Biochemist: Here are the two sequences we start from, each numbered straight along the chain as shown.
Target, the bacterial YdhG-like domain-containing protein: MERFDTRVDAYISTFPPAVQLLLLQLRAIIHEEAPDVVETISWGMPTFKYKGTLVFFAGFKKHIGFYPLPSGIEAFAHELAGYHTSKGTIQFPLGAKLPEDLIRKLLRYRIAENEEKAKESRH
Starting nanobody: EVQLVESGGGLVQPGGSLRLSCAASGGTISDYDVGWFRQAPGKEREFVAAILRIIGIIAYADSVKGRFTISADNSKNTAYLQMNSLKPEDTAVYYCAKGDSDGVSDWGQGTLVTVSS

Computed backbone of the complex, before any changes:
Amino acid sequence: MERFDTRVDAYISTFPPAVQLLLLQLRAIIHEEAPDVVETISWGMPTFKYKGTLVFFAGFKKHIGFYPLPSGIEAFAHELAGYHTSKGTIQFPLGAKLPEDLIRKLLRYRIAENEEKAKESRH
Amino acid sequence: EVQLVESGGGLVQPGGSLRLSCAASGGTISDYDVGWFRQAPGKEREFVAAILRIIGIIAYADSVKGRFTISADNSKNTAYLQMNSLKPEDTAVYYCAKGDSDGVSDWGQGTLVTVSS
């Protein structure tokens, strides 16, 4: 798997410019927080792996989806109260800036979980 | 080990409909991601549709949105792909897939769908 997968570039390019901008910003934040992350496409969506699946994201007409998995949603439920969420998904609307500090907290949480799971799988 | 067996493929005219089935054995699929991919002759395997139970969404490739519907019947341990308004470009071998957040872990053998007049 590559750090930057051209299929992720192709995926992003299919959206309107406003969606592309947010997805590119999110992609950059992911790589800043996880320098060793590798990109792939799983189930038709950009997927970021670091000692297992870290996060996904997807584009839509009027928002983007950031998918830190259910554990990330549960851990930050209080801070996510102002967003549309589901079991493992968060929606960020096009009309607002990305909440970078929150996204970085979610990423750090998921990174730590994957690192801990990797240590435990040896037992 | 889970085994996936697709059925329901065949020859159909443009504009027609087919329903594919993916029966699982040797394990349940109710707590996993399940989906469909396809491979046309001379092309790479491409994503079609999935029920992503791990994160709680249903996803479709743009080329099939509005025409295809994925579903599952947990009591029958079976996933389905309803294909409407079929086009010649939908001609492919369709593969059922099961997996999780780490990707596909099991593939079926495939069922051929041919859309031709």
């Amino acid at each position: 798997m590559e750090r930057f997968d051209t299929r992720v570039d192709a995926y992003i390019s299919t959206f309107p410019p406003a969606v592309q901008l947010l997805l590119l910003q999110l992609r950059a934040i992911i790589h800043e927080e996880a320098p060793d992350v590798v990109e792939t496409i799983s189930w038709g969506m950009p997927t970021f792996k670091y000692k297992g699946t870290l996060v996904f994201f997807a584009g839509f007409k009027k928002h983007i989806g950031f998918y830190p998995l259910p554990s990330g949603i549960e851990a930050f439920a209080h801070e996510l109260a102002g967003y549309h969420t589901s079991k493992g998904t968060i929606q960020f609307p096009l009309g607002a800036k990305l909440p970078e500090d929150l996204i970085r907290k979610l990423l750090r949480y998921r990174i730590a979980e994957n690192e801990e799971k990797a240590k435990e799988s040896r037992h | 080990e889970v085994q996936l067996v697709e059925s329901g493929g065949g020859l159909v005219q443009p504009g027609g409909s087919l329903r594919l089935s993916c029966a699982a054995s040797g394990g349940t699929i109710s707590d996993y991601d399940v989906g469909w991919f396809r491979q046309a002759p001379g092309k790479e395997r491409e994503f079609v549709a999935a029920i992503l139970r791990i994160i709680g969404i249903i996803a479709y490739a743009d080329s099939v949105k509005g025409r295809f519907t994925i579903s599952a019947d947990n009591s029958k341990n079976t996933a389905y792909l309803q294909m409407n308004s079929l086009k010649p470009e939908d001609t492919a071998v369709y593969y059922c897939a099961k997996g999780d957040s780490d990707g596909v872990s099991d593939w079926g053998q495939g069922t051929l769908v041919t859309v031709s007049s």
Where does the nanobody sit?

Structural biologist: Around the target's W43, an exposed tryptophan. The binder's D33, F37, F47, A50, L52, A97 and V104 all lie against it. To one side, the binder's I55 and I57 cover the target's Y67, with K87 and G88 close by. To the other, the binder's S101 and D102 meet the target's K49 and T53. One caution: the structures are models, and each verdict on binding is likewise computed from the predicted interface, not measured.

Biochemist: Take the mutant A50I/I54Q/I55D/S101M. In the starting design, our first reference, A50 touches W43, I54 only grazes P70 and K87, and S101 meets T53, partly through a backbone hydrogen bond. I55 covers Y67, L69 and G88 and shares a backbone-to-backbone hydrogen bond with G88. What happens?

Structural biologist: Predicted affinity is far lower, so the reference stays. D55 gives up Y67, L69 and G88 and rests on K87 instead. M101 gains W43 and F56, and I50 still meets W43. I infer that an acid is a poor stand-in for a greasy side chain beside Y67 and L69, though four swaps came together.

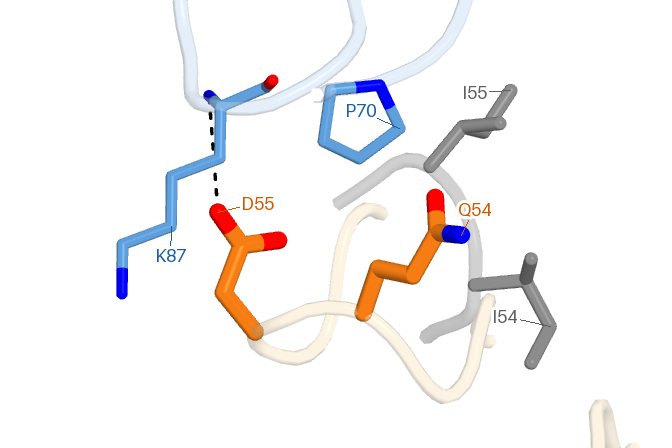
Close-up of I55D and I54Q, with the old side chains in gray (old binder laid onto the new pose), the new ones in orange, and the target's P70 and K87 in blue. Throughout, dashed lines are the polar contacts of just the one model drawn; some don't hold up in repeat predictions, and the text doesn't count them.

Biochemist: Next, D33E/V34T/I55T/G103R. D33 lies on W43, V34 and G103 make only slight contact with it, and I55 has the contacts you just described.

Structural biologist: The modelled interface deteriorates, plainly rather than drastically, and the reference is unchanged. E33 still covers W43, and T34 and R103 still only brush it. T55, however, swaps its old contacts for F56 alone. Threonine is smaller and more polar than isoleucine, which probably costs apolar contact.

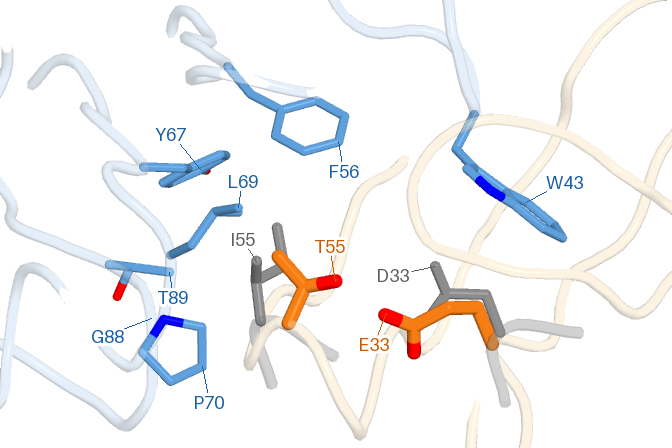
Close-up of I55T and D33E, with the target's W43, F56, Y67, L69, P70, G88 and T89.

Biochemist: And R53D/I55Q/A97M/V104I? R53 holds K87 through a backbone hydrogen bond, I55 sits over Y67, L69 and G88, and both A97 and V104 press on W43.

Structural biologist: Predicted affinity drops steeply, and the reference holds. The model doesn't settle on a reliable placement, so there are no new contacts to read. Polar Q55 in a greasy spot is one plausible cause, but the other three swaps can't be cleared.

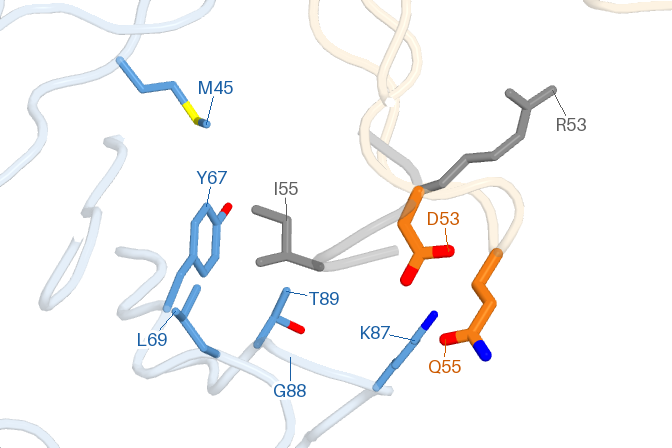
Close-up of I55Q and R53D, the variant laid onto the earlier design's pose, with the target's M45, Y67, L69, K87, G88 and T89.

Biochemist: Now V34I/A50D/I55Y/G99L. V34 and G99 touch W43 lightly, A50 sits squarely on it, and I55 covers Y67, L69 and G88.

Structural biologist: Much worse by prediction, so nothing carries forward. Again the binder can't be placed with confidence. My inference is that D50 hurts by setting a charge where a small apolar residue faced W43, but no variant tests it alone.

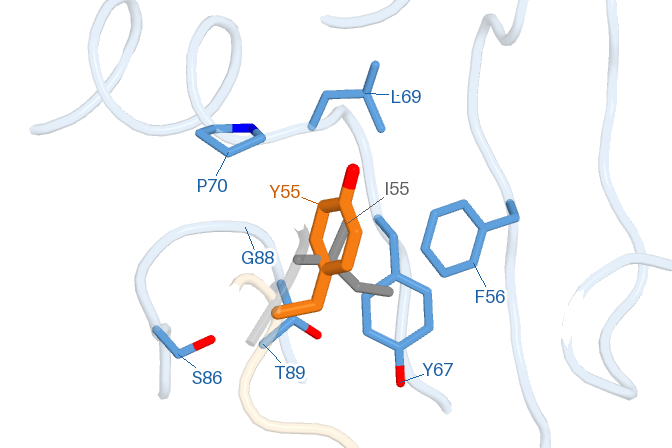
Close-up of I55Y, with the target's F56, Y67, L69, P70, S86, G88 and T89.

Biochemist: Then Y32F/I54F/D102E/V104P. Y32 has no steady contact with the target, I54 grazes P70 and K87, and V104 lies on W43. D102 bonds to K49 through its backbone and to T53 through its side chain.

Structural biologist: Predicted affinity is higher, and all four swaps enter the reference. F54 now reaches W43, F56 and L69. E102 keeps the bonds to K49 and T53 and adds a salt bridge with K49. P104 stays on W43, while F32 still has no steady contact. The wider aromatic ring and the longer acid are likely contributors, though their shares can't be separated.

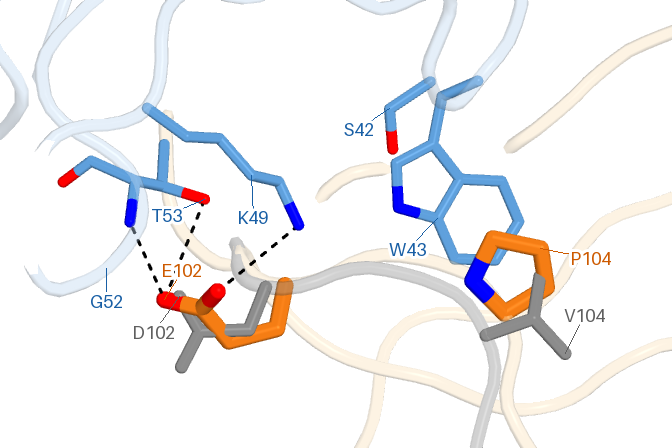
Close-up of D102E and V104P, with the target's S42, W43, K49, G52 and T53.

Biochemist: On that new reference, R53E/E102D/G103Y. R53 makes its backbone bond to K87, E102 has the K49 salt bridge and the T53 bonds, and G103 only skims S42 and W43.

Structural biologist: The modelled interface deteriorates badly, and the reference stays. D102 loses both the salt bridge and the backbone bond to K49, keeping one side-chain bond to T53. E53 retains the backbone bond to K87, and Y103 lightly touches W43 and K49. The shorter acid probably reaches K49 less well.

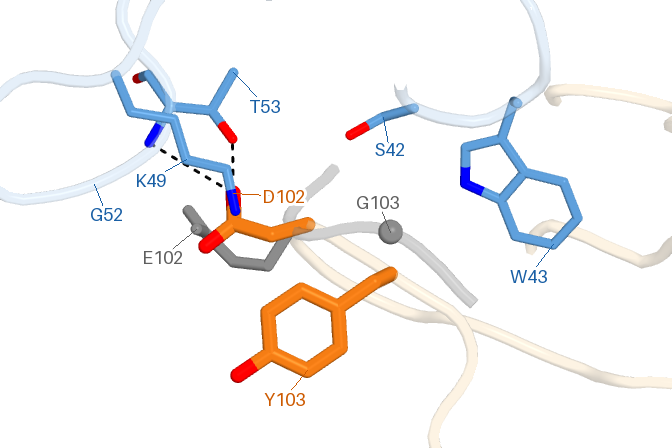
Close-up of E102D and G103Y, with the target's S42, W43, K49, G52 and T53.

Biochemist: What about F54L/G99I/S101G/G103S? F54 covers W43, F56 and L69, S101 has its backbone bond to T53, and the two glycines make slight contact around W43.

Structural biologist: Far lower predicted affinity, with no trustworthy pose to inspect. The reference is kept. Leucine lacks phenylalanine's flat aromatic face, which may matter between W43 and F56, but the three other swaps cloud the reading.

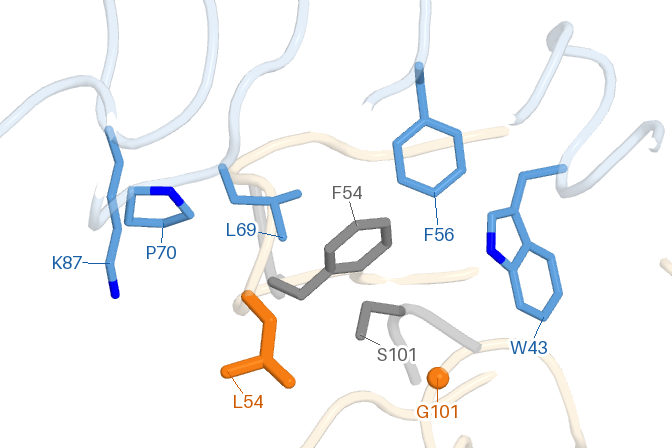
Close-up of F54L and S101G, with the target's W43, F56, L69, P70 and K87.

Biochemist: A smaller set: I57T/P104D. I57 rests on Y67 and P104 on W43.

Structural biologist: This mutant also falls far below the reference, which stands. Its contacts can't be read reliably. Both swaps replace apolar side chains at aromatic target residues, one with a polar group and one with a charge, and that is the likely trouble.

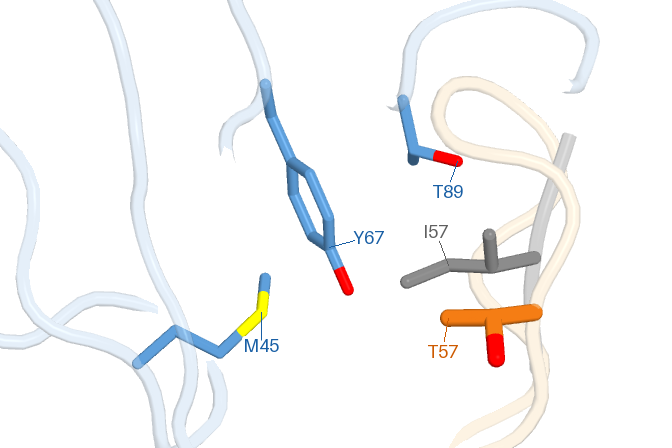
Close-up of I57T, with the target's M45, Y67 and T89.

Biochemist: G35D/L52Y, then. G35 is lightly in touch with W43, and L52 lies against it.

Structural biologist: Predicted affinity is much lower, the pose is uncertain, and the reference is unchanged. I suspect there is little room or welcome near W43 for an added charge or a bulkier ring, but the pair isn't split.

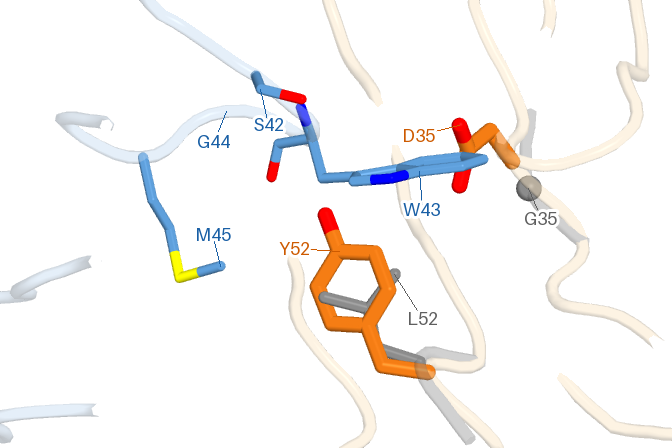
Close-up of L52Y and G35D, the variant laid onto the earlier design's pose, with the target's S42, W43, G44 and M45.

Biochemist: Consider S101E/P104V, which restores the original valine at 104. S101 bonds to T53 through its backbone, and P104 sits on W43.

Structural biologist: The modelled interface improves, and both swaps join the reference. Yet E101 keeps the same backbone bond to T53, and V104 the same hold on W43. The one listed gain is elsewhere, where I55 now also meets T89. The contacts don't really explain the benefit.

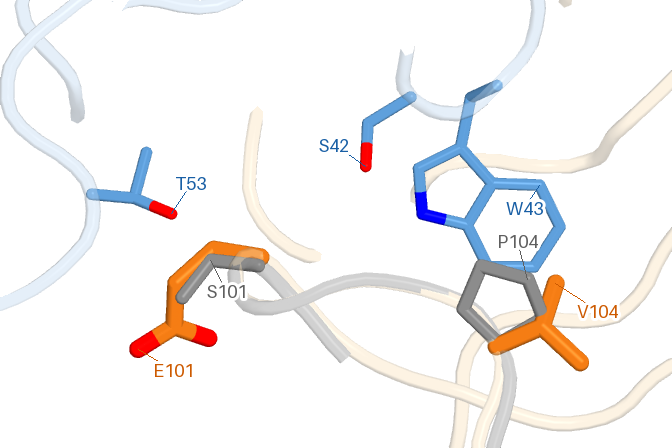
Close-up of S101E and P104V, with the target's S42, W43 and T53.

Biochemist: I55Q/G56L/V104L comes next. I55 covers Y67, L69, G88 and T89, with backbone bonds to S86 and G88. G56 skims S86 and K87, and V104 meets W43.

Structural biologist: A large predicted loss, so the reference remains. No dependable pose comes out. Q55 again puts a polar group in the apolar spot, a reasonable suspect, though L56 and L104 add bulk of their own.

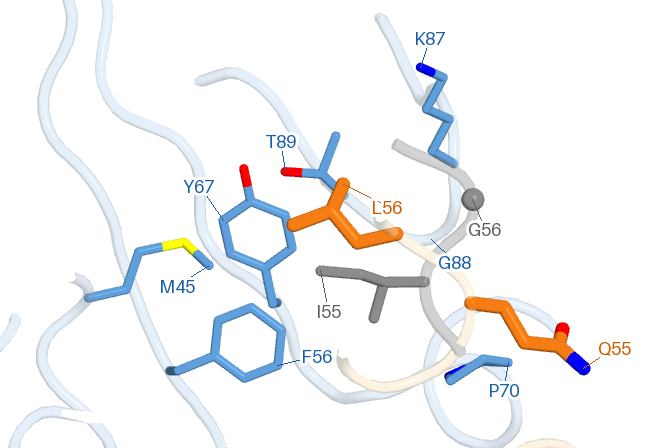
Close-up of I55Q and G56L, with the target's M45, F56, Y67, P70, K87, G88 and T89.

Biochemist: And G99N/E102Y/G103A? The glycines make only light contact near W43, while E102 holds K49 and T53.

Structural biologist: Predicted affinity collapses, and none of the three is kept. Y102 merely brushes S42, so the K49 salt bridge and the T53 bonds are gone. N99 and A103 still touch lightly. Elsewhere R53 drops its bond to K87. Tyrosine carries no negative charge to pair with K49, the simplest explanation.

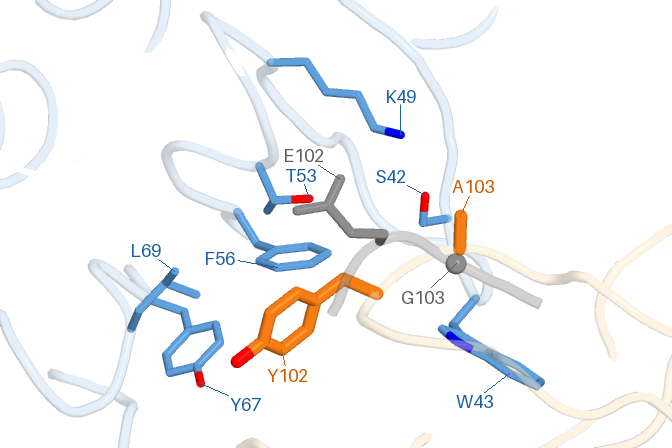
Close-up of E102Y and G103A, with the target's S42, W43, K49, T53, F56, Y67 and L69.

Biochemist: Now F54I/I57F/E101P/E102D. F54 spans W43, F56 and L69, I57 covers Y67, E101 has its backbone bond to T53, and E102 its K49 salt bridge.

Structural biologist: Much poorer by prediction, and the reference stays put. I54 retreats to grazing P70 and K87, and D102 loses the salt bridge. Meanwhile F57 gains M45 and F60, and P101 gains F56 and L69 but gives up the backbone bond. The new apolar contacts evidently don't make up for the losses in the model.

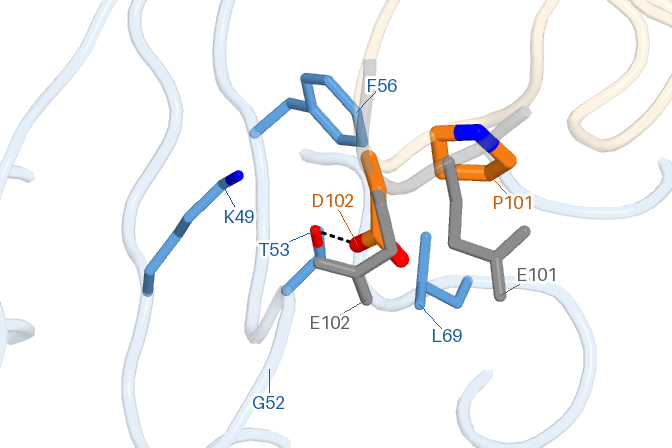
Close-up of E102D and E101P, with the target's K49, G52, T53, F56 and L69.

Biochemist: D33A/G56D/I57L: D33 lies on W43, G56 skims S86 and K87, and I57 covers Y67.

Structural biologist: Predicted affinity is higher, and all three swaps go into the reference. A33 still meets W43 and L57 still meets Y67, while D56 now rests on K87. E101 also gains F56 and L69, though F54 lets go of L69. An acid beside a lysine is favorable chemistry, and removing one from beside W43 may help too, but the swaps aren't isolated.

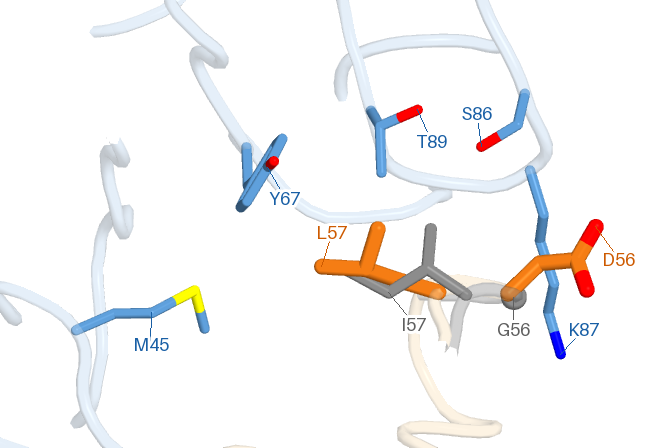
Close-up of I57L and G56D, with the target's M45, Y67, S86, K87 and T89.

Biochemist: G35R/G103S, with both glycines in light contact with W43?

Structural biologist: Far worse than the reference, which is retained, and the placement is unreliable. Arginine is large and charged, so crowding near W43 is my best guess.

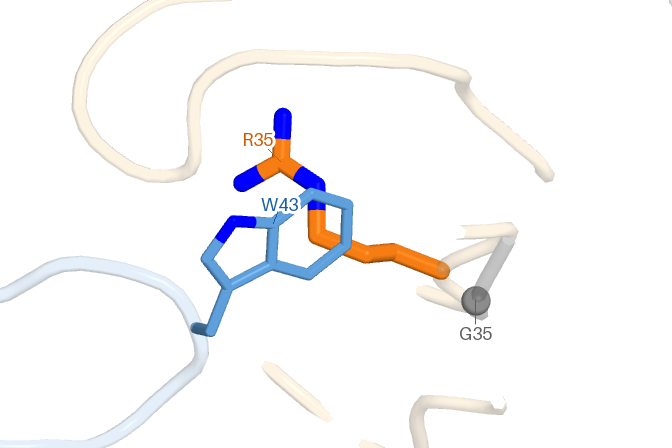
Close-up of G35R, the variant laid onto the earlier design's pose, with the target's W43.

Biochemist: And A33D/R53W/L57F/E102D? A33 touches W43, R53 has its backbone bond to K87, L57 covers Y67, and E102 holds K49 and T53.

Structural biologist: The modelled interface deteriorates sharply, so the reference survives. D33 still meets W43, W53 keeps the backbone bond, and F57 adds M45 and F60. But D102 loses the salt bridge, F54 loses W43, and E101 loses F56 and L69. The shorter acid is again a likely factor, not a proven one.

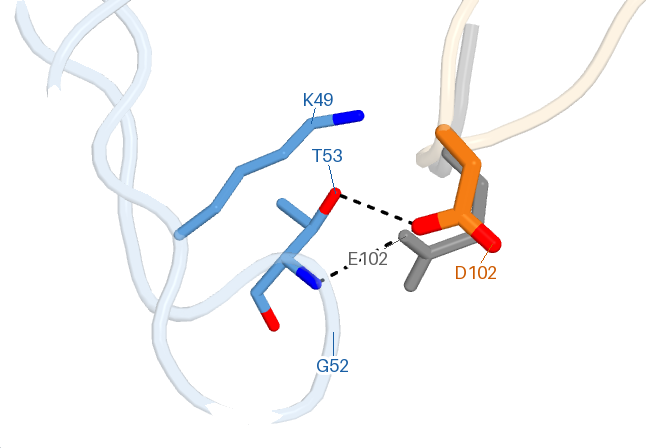
Close-up of E102D, with the target's K49, G52 and T53.

Biochemist: Which design stands at the end?

Structural biologist: The one that took in D33A/G56D/I57L. Against the start it carries Y32F, D33A, I54F, G56D, I57L, S101E and D102E, with V104 back as it began. Its predicted affinity is far higher than the starting design's.
Final nanobody: EVQLVESGGGLVQPGGSLRLSCAASGGTISDFAVGWFRQAPGKEREFVAAILRFIDLIAYADSVKGRFTISADNSKNTAYLQMNSLKPEDTAVYYCAKGDEEGVSDWGQGTLVTVSS

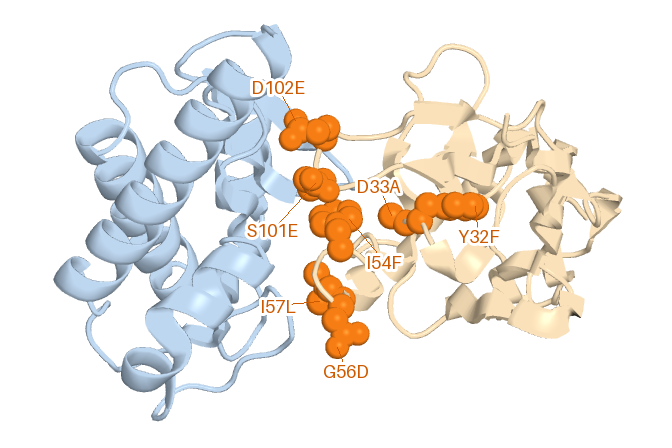
The whole final complex, target in pale blue and binder in pale orange, with the side chains that differ from the start as orange spheres.

Biochemist: So what does this target want from a binder?

Structural biologist: The predictions favor a snug, mostly apolar cradle for the target's W43: small A33 and A50, with L52, V104 and the framework's F37 and F47. Proline also serves at 104. Keep G35, G99 and G103, since every mutant that replaces one fares worse, though always alongside other swaps.

At 54, phenylalanine is favored for W43 and F56; mutants with glutamine, leucine or isoleucine there all do worse. At 55, keep isoleucine over Y67, L69 and G88, because aspartate, threonine, glutamine and tyrosine all appear in losing mutants. At 57, leucine or isoleucine suits Y67, while threonine and even phenylalanine, despite its extra contacts, come with losses.

For charge, glutamate at 102 is the clearest preference: it pairs with K49 and bonds to T53, and all three mutants that shorten it to aspartate lose heavily. D56 beside K87 and E101 near T53 come with gains, the latter for reasons the contacts leave open. R53 is best left alone, since its replacements all sit in losing mutants, even where the backbone bond to K87 survives.

What to avoid, then, is polarity at 55 and 57, charge or added bulk close around W43, and a shorter acid at 102. Because the swaps came in groups, these are leanings, not proofs.